# Shaping a minibinder against an Ap4A hydrolase

The target, a diadenosine tetraphosphate (Ap4A) HIT family hydrolase from Actinomycetes: MANTSGDDCWFCADDRGADAPPGGWLYEDEHWRAGHAPPQFGPAGLVVLESRRHVLDVSELDPAEAAGYGPVLGRLTGAVKGVTGAPRVYTWASAAHTPHLHVWVLPWTPDQPVGPAFLARTHRYACTAREAEETAAAVRAVLDGGPA

The starting minibinder, 73 residues long: QRERVLDVLDAVFDAADDGEGFIDFLESLAGSEDYRDFSEAMEEVDIEEIVKILLEYFEERGDERVVEILRRV

In silico complex, binder last:
């Protein structure tokens, strides 16, 4: 029996404190928020879309959450693609360790491996803290309708 | 040096059971002191600390192949 709660869930925390996304949250609404991943995780433009509510996966979304999921993910993916120039953007989600829905948005360029090999080696493409912050600001500006 | 750290991570996550990737490992550390310790160790290129944290994680998972790799570093 799974007795999962949000009490110890990092994704459920309202305030991440020192673990706040580089450059701050780049998207927020009632159900969703997104932030740039830590720079050591992978390339500039690596973004995490998180559900606010503690749900395991998309099957547990209520109708309002589900209605917003596709539009938010689409806007986020498009902004990342536009800012980074990446010809492809991967979306990837796993419930293996963390039972709180989050979706990785990973910009991919041809000098990087394809598919699972890329996911296994994103550390090879780590960015700097400054690059993460600048990219986050650029993505936020696109999502807010600011200049490109 | 930084390239040796990256080579160790490649070897670990190429060998990890169940397709465990680098991002999965970092997610497992989220919200803990180990997360910050690992992030700092990566930035400082502190290979001894990186290996220590990885070893603790993979020993607890019972991943004998990865543990063997880490003990040779």
């Amino acid at each position: 029996m799974a007795n999962t709660s949000g009490d110890d869930c990092w994704f459920c925390a309202d305030d991440r404190g020192a673990d706040a996304p580089p450059g701050g949250w780049l998207y927020e609404d009632e159900h969703w928020r997104a932030g740039h991943a830590p720079p050591q995780f992978g390339p500039a433009g690596l973004v995490v879309l998180e559900s606010r509510r503690h749900v395991l996966d998309v099957s547990e979304l209520d109708p309002a959450e589900a209605a917003g999921y596709g539009p938010v993910l689409g806007r986020l993916t498009g902004a990342v693609k536009g800012v980074t120039g990446a010809p492809r953007v991967y979306t990837w989600a796993s419930a293996a360790h963390t039972p709180h829905l989050h979706v990785w948005v990973l910009p991919w360029t041809p000098d990087q491996p394809v598919g699972p090999a890329f996911l296994a080696r994103t550390h090879r493409y780590a960015c700097t803290a400054r690059e993460a912050e600048e990219t986050a600001a650029a993505v936020r500006a696109v999502l807010d309708g600011g200049p490109a | 040096q930084r390239e040796r750290v990256l080579d160790v991570l490649d070897a670990v996550f190429d060998a990890a059971d169940d397709g465990e990737g680098f991002i999965d490992f970092l997610e497992s550390l989220a919200g803990s002191e180990d997360y910050r310790d690992f992030s700092e160790a990566m930035e400082e290129v502190d290979i001894e600390e990186i290996v220590k944290i990885l070893l603790e994680y993979f020993e607890e998972r019972g991943d004998e192949r990865v543990v063997e790799i880490l003990r040779r570093v």

The site on the target combines strand residues (W92, H102, W104), a loop carrying H97 and T98, and helical segments bearing W10, F11, Q40, F41 and L119 through R124. Throughout, names such as W104 belong to the target, while "position 6" and the like belong to the binder. All structures and outcomes here are predictions from a model, and none has been checked by experiment.

## The binder's helices

Q: What comes of L to F at position 6, in the first helix of a starting design that has no reliable placement on the target?

A: The variant ranks lower, so the start remains the working design. With neither placed reliably, contacts cannot explain the difference.

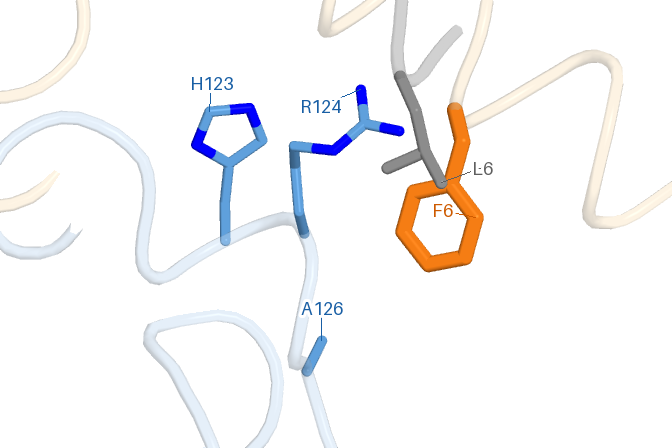
L to F at position 6 near target H123, R124 and A126, with the old side chain gray, the new one orange and target residues blue. Here and below, any dashes link polar atoms that lie close in one sampled model; the text counts only contacts that most of the models share.

Q: What about L to R at position 6, L to F at position 9, L to S at position 26 and Y to P at position 35, all without known contacts?

A: The set is predicted to be harmful, and placement stays uncertain. Losing leucines and putting proline in a helix may weaken the binder's fold.

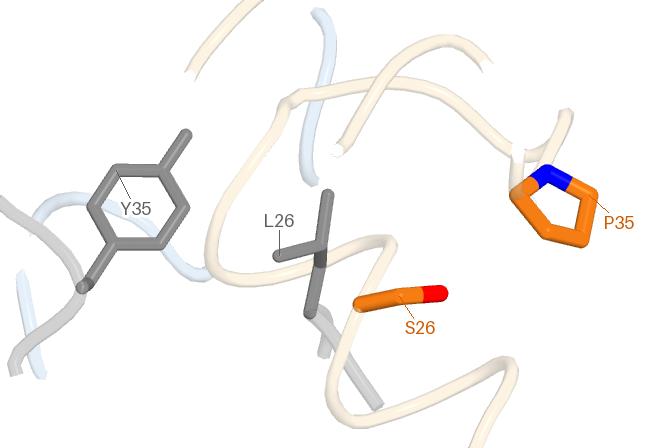
Y to P at position 35 and L to S at position 26, with the earlier binder laid onto the variant's pose.

Q: How does the still unplaced binder respond to L to Q at position 6 with E to D at position 20, in a loop?

A: This pair is inferior by the score. No dependable interface emerges to suggest why.

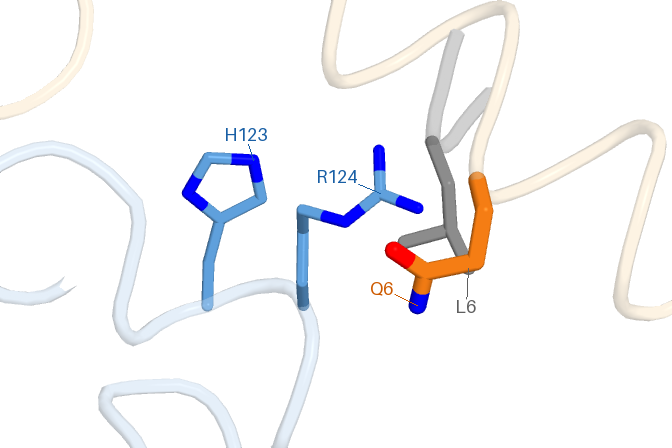
L to Q at position 6, beside target H123 and R124.

Q: In the second helix, where contacts are equally uncertain, what follows from I to W at position 23 and S to M at position 28?

A: The variant ranks about the same and is not kept. The added hydrophobic bulk does not settle the binder on the target.

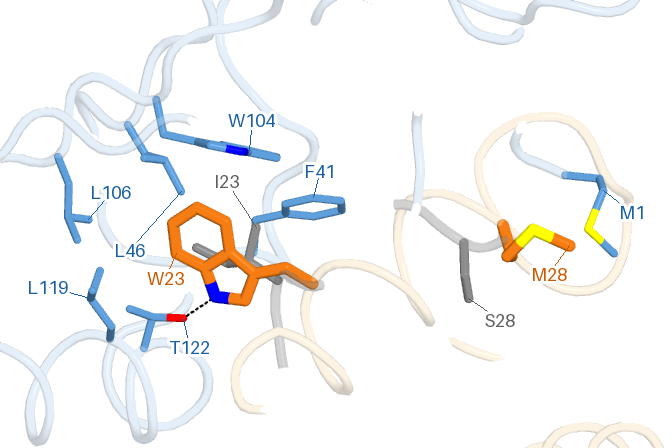
I to W at position 23 and S to M at position 28, with target residues including F41, L46 and W104.

Q: And L to M at position 26, where the leucine has no established partner?

A: Predicted affinity rises, and this becomes the working design. The binder now has a credible placement, with methionine against target Q40 and F41. Its flexible, unbranched chain may fit that surface better than branched leucine.

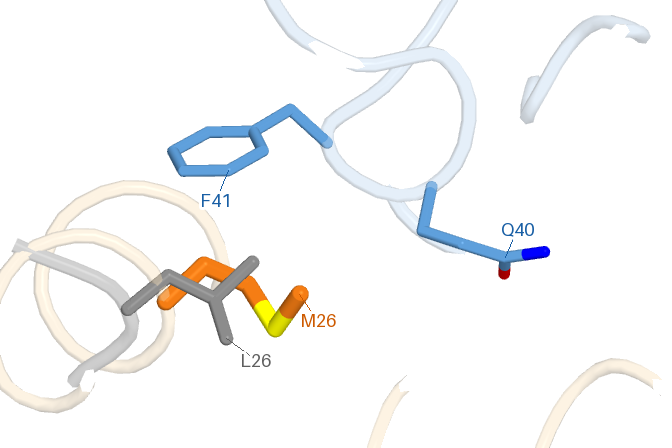
L to M at position 26, next to target Q40 and F41.

## The target's strands and their surroundings

Q: The glutamate at position 27 hydrogen-bonds to target T98, H102 and W104. What does E to T at position 27 do?

A: It is computed to be favorable and is kept. Threonine rests on target F11 and T98, and positions 35 and 39 gain hydrogen bonds to Q40, although contacts with L106 and H97 are lost elsewhere. A small, neutral side chain may let the helix sit more comfortably.

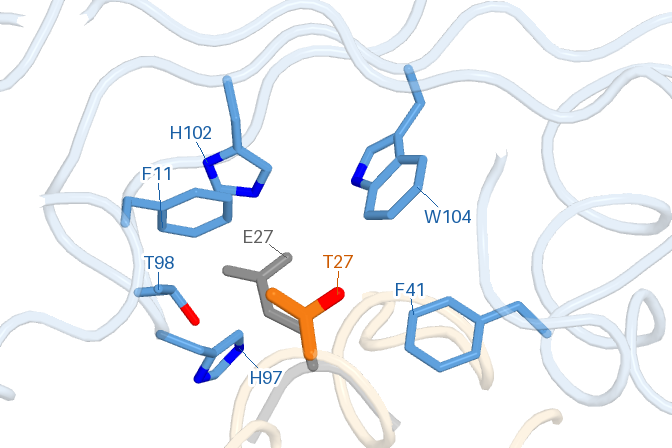
E to T at position 27, among target F11, T98, H102 and W104.

Q: What happens with D to N at position 7, D to S at position 10, E to A at position 20 and A to G at position 30? Both aspartates form salt bridges with target R124, and the second also engages R121 and H123. The glutamate hydrogen-bonds to H97, and the alanine touches W10.

A: Predicted affinity falls sharply, and the binder loses its defined placement. Removing the acids opposite the arginines is a plausible cause, though no mutation is tested alone.

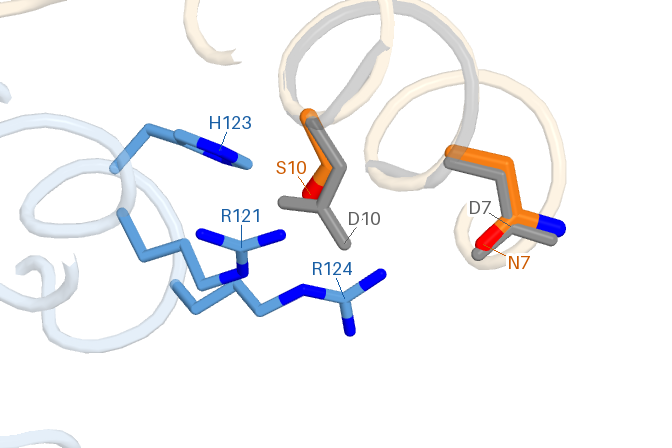
D to S at position 10 and D to N at position 7 near target R121, H123 and R124, with the variant laid onto the earlier pose.

Q: How do I to V at position 23 and G to H at position 31 fare? The isoleucine lies against target L46, W104 and T122, while the loop glycine grazes W10 and D19.

A: They rank far lower, with no trustworthy placement. Valine may underfill the hydrophobic patch, or the loop may need glycine's flexibility.

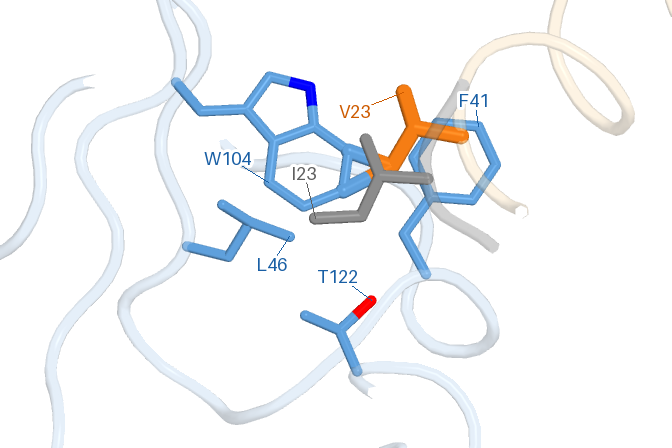
I to V at position 23, with target F41, L46, W104 and T122.

Q: What of D to E at position 17, I to L at position 23, M to L at position 26 and T to Q at position 27? Position 17 has no steady partner, but the others touch target L46, W104 and T122; Q40 and F41; and F11 and T98, respectively.

A: The combination is computed to be strongly unfavorable, and placement becomes uncertain. Undoing the helpful methionine is a likely contributor, although the other mutations may share the blame.

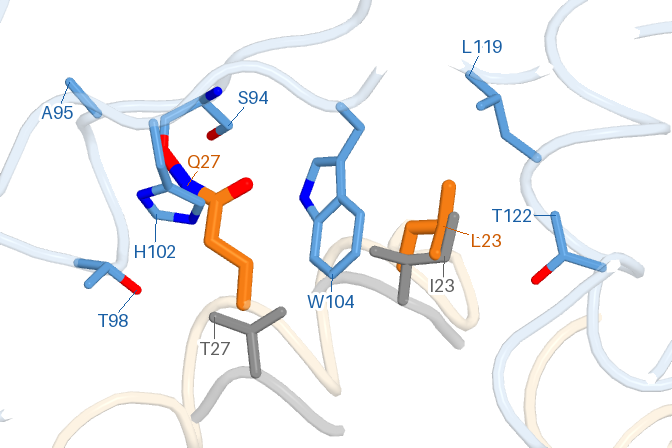
T to Q at position 27 and I to L at position 23, near target T98, H102, W104 and T122.

Q: Threonine at position 27 meets target F11 and T98, and the serine beside it brushes T98. What is the effect of T to I at position 27 with S to D at position 28?

A: The variant ranks lower. Yet isoleucine reaches target W10, F41 and W104 as well as the old partners, and aspartate meets H97. The contacts alone do not explain the loss; crowding or a poorly placed charge might.

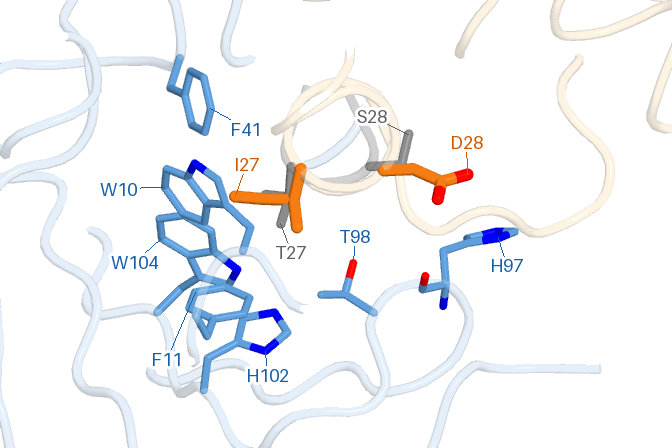
T to I at position 27 and S to D at position 28, with target W10, F11, F41, H97, T98 and W104.

Q: What about E to I at position 20 and D to E at position 24? The old glutamate hydrogen-bonds to target H97, and the aspartate only just reaches W92 and S94.

A: The pair is predicted to be helpful and joins the working design. Isoleucine leans on target H97, while the new glutamate contacts W92, S94 and H97 and hydrogen-bonds to H102 and W104. Its extra length probably recovers bonds once made from position 27, though either mutation could drive the gain.

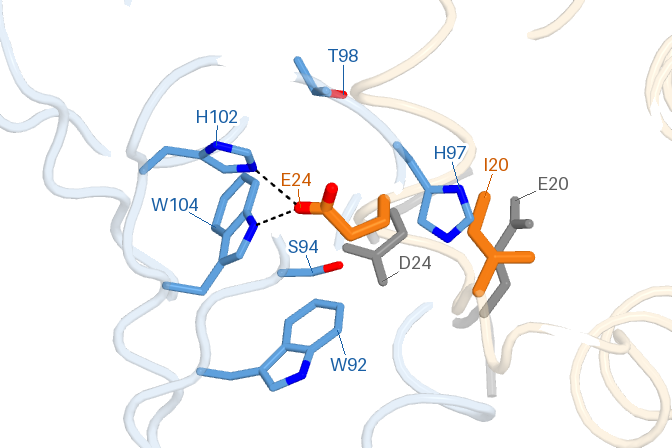
D to E at position 24 and E to I at position 20, facing target W92, S94, H97, H102 and W104.

## Around the target's H123 helix

Q: The phenylalanine at position 13 sits against target A120. How does F to L at position 13 compare?

A: It is inferior by the score. Leucine only skims target A120 and H123, and contacts with F41 and H97 disappear elsewhere, despite a new backbone hydrogen bond from position 6 to R124. The larger ring probably reaches this helix better.

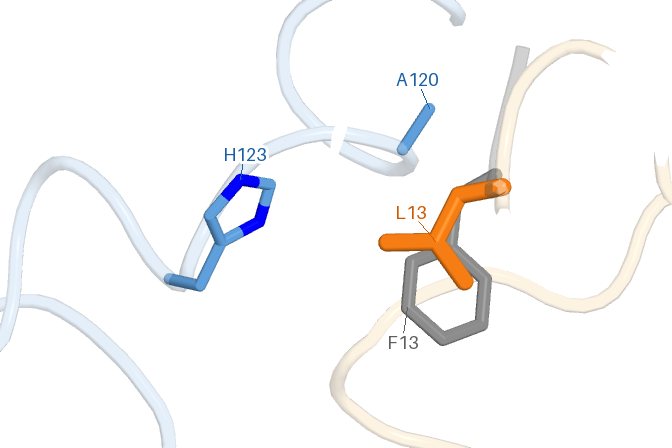
F to L at position 13, beside target A120 and H123.

Q: What results from L to Y at position 9, which touches target H123, plus I to L at position 23, which touches F41, L46, W104 and T122?

A: Predicted affinity falls. Tyrosine keeps target H123, but position 23 loses L46. Position 42 gains Q40, while the first helix sheds contacts with A120, H123 and R124, perhaps because the bulkier tyrosine displaces it.

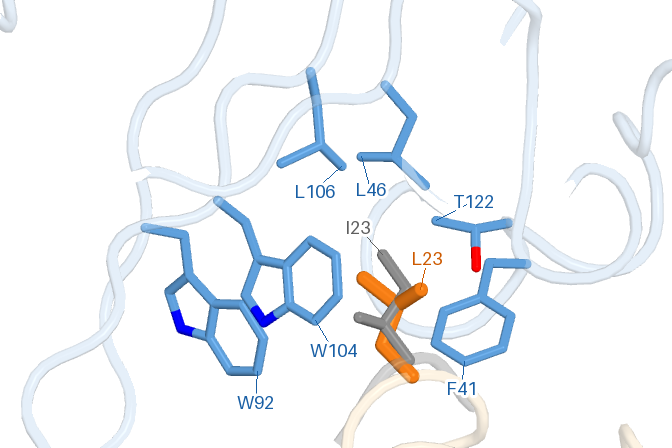
I to L at position 23, amid target F41, L46, W92, W104 and T122.

Q: How about F to P at position 22 and A to Q at position 30? The phenylalanine contacts target F41 and H123, and the alanine contacts W10.

A: This variant ranks higher and is carried forward. Proline nestles against target A120, T122 and H123, while glutamine hydrogen-bonds to W10 and touches F41. Position 23 gains W92, though a few contacts lapse elsewhere. Proline is often tolerated near the start of a helix, and its compact ring, the glutamine's bond or both may account for the gain.

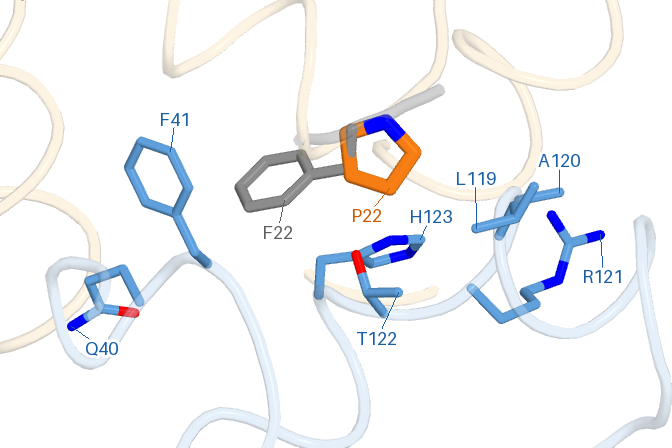
F to P at position 22, with target F41, A120, T122 and H123.

Q: What follows from L to S at position 9, F to A at position 13, P to I at position 22 and M to Y at position 26? The first three all touch target H123, and the methionine lies on Q40 and F41.

A: The set is predicted to be very harmful, leaving no reliable placement. Stripping hydrophobic cover from target H123 could be responsible, as could forcing a rigid ring into methionine's space.

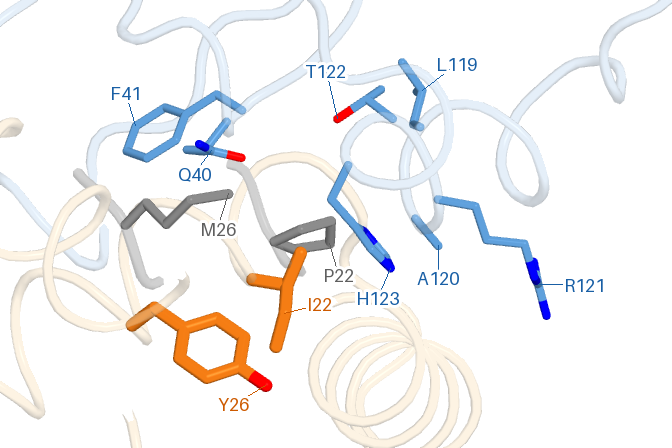
P to I at position 22 and M to Y at position 26, near target Q40, F41, A120 and H123.

## The W10 and Q40 side of the target, and beyond

Q: Glutamine at position 30 hydrogen-bonds to target W10 and contacts F41. What does Q to Y at position 30 bring?

A: Predicted affinity falls steeply. Tyrosine lies against target W10 and P38, but loses the hydrogen bond and the F41 contact. This suggests that a flexible polar chain suits the spot better than an aromatic ring.

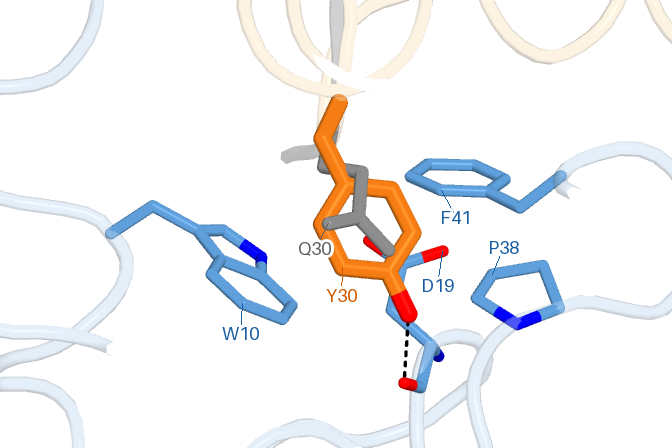
Q to Y at position 30, with target W10, D19, P38 and F41.

Q: How do Q to S at position 1, I to L at position 23, Y to F at position 35 and M to F at position 42 fare together? Position 1 has no steady partner, and the isoleucine touches target L46, W92, W104 and T122. The tyrosine meets P38 and F41, and the methionine grazes Q40.

A: The variant is superior by the score and becomes the working design. Position 42 now rests on target Q40 and A126, position 23 trades L46 for F41, and position 24 adds a hydrogen bond to T98. Position 35 keeps its partners, and position 1 stays free. Fuller packing at position 42 may help, but nothing isolates it, and leucine at position 23 also appears in lower-ranked variants.

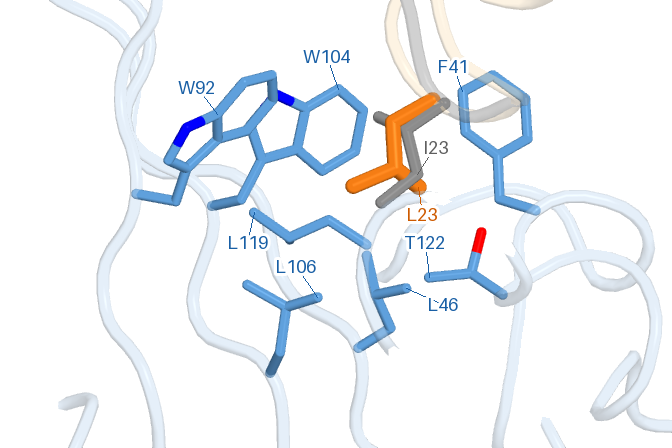
I to L at position 23, surrounded by target F41, L46, W92, W104 and T122.

Q: What is the effect of R to K at position 61, in the fourth helix, where arginine has no steady target contact?

A: It is predicted to be harmless, ranking about the same, and is not kept. Lysine makes no lasting contact either and preserves the charge, which probably explains the tie.

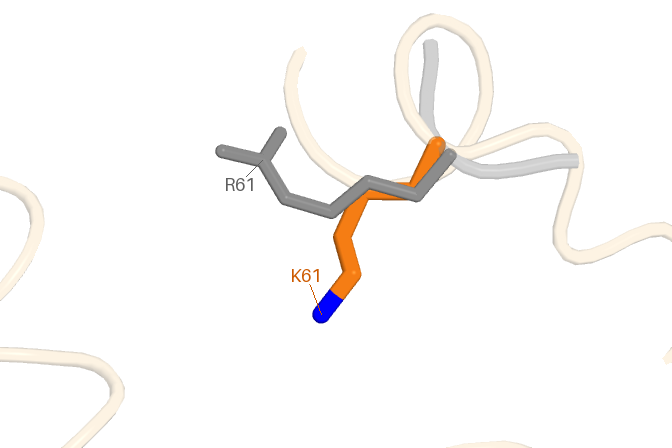
R to K at position 61, with no target residue near enough to draw.

## The whole interface

The best design ranks far higher than the start. It carries S at position 1, I at 20, P at 22, L at 23, E at 24, M at 26, T at 27, Q at 30, and F at 35 and 42.

Its sequence: SRERVLDVLDAVFDAADDGIGPLEFMTSLQGSEDFRDFSEAFEEVDIEEIVKILLEYFEERGDERVVEILRRV

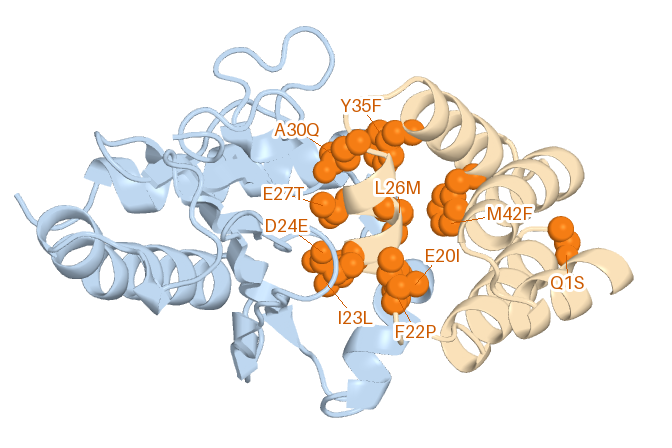
The final complex, with the target pale blue, the binder pale orange and side chains that differ from the start as orange spheres.

The predictions favor a closely fitted second helix. It has an aliphatic side chain at position 23 against target W92 and W104, glutamate at position 24 reaching T98, H102 and W104, flexible methionine at position 26 on Q40 and F41, and small, neutral threonine at position 27. The last two have the support of single mutations, as do phenylalanine over leucine at position 13 and glutamine over tyrosine at position 30.

Around that center, the favored design sets acids at positions 3, 7, 10 and 14 opposite target R121 and R124. Nonpolar residues at positions 6, 9, 13 and 22 surround H123, and aromatic rings at positions 35 and 42 cover P38, F41, Q40 and A126.

The predictions argue against leucine at position 13 or 26 and tyrosine at position 30. Less directly, since those mutations come in groups, they discourage removing the first helix's acids, shrinking position 23, or placing isoleucine or glutamine at position 27.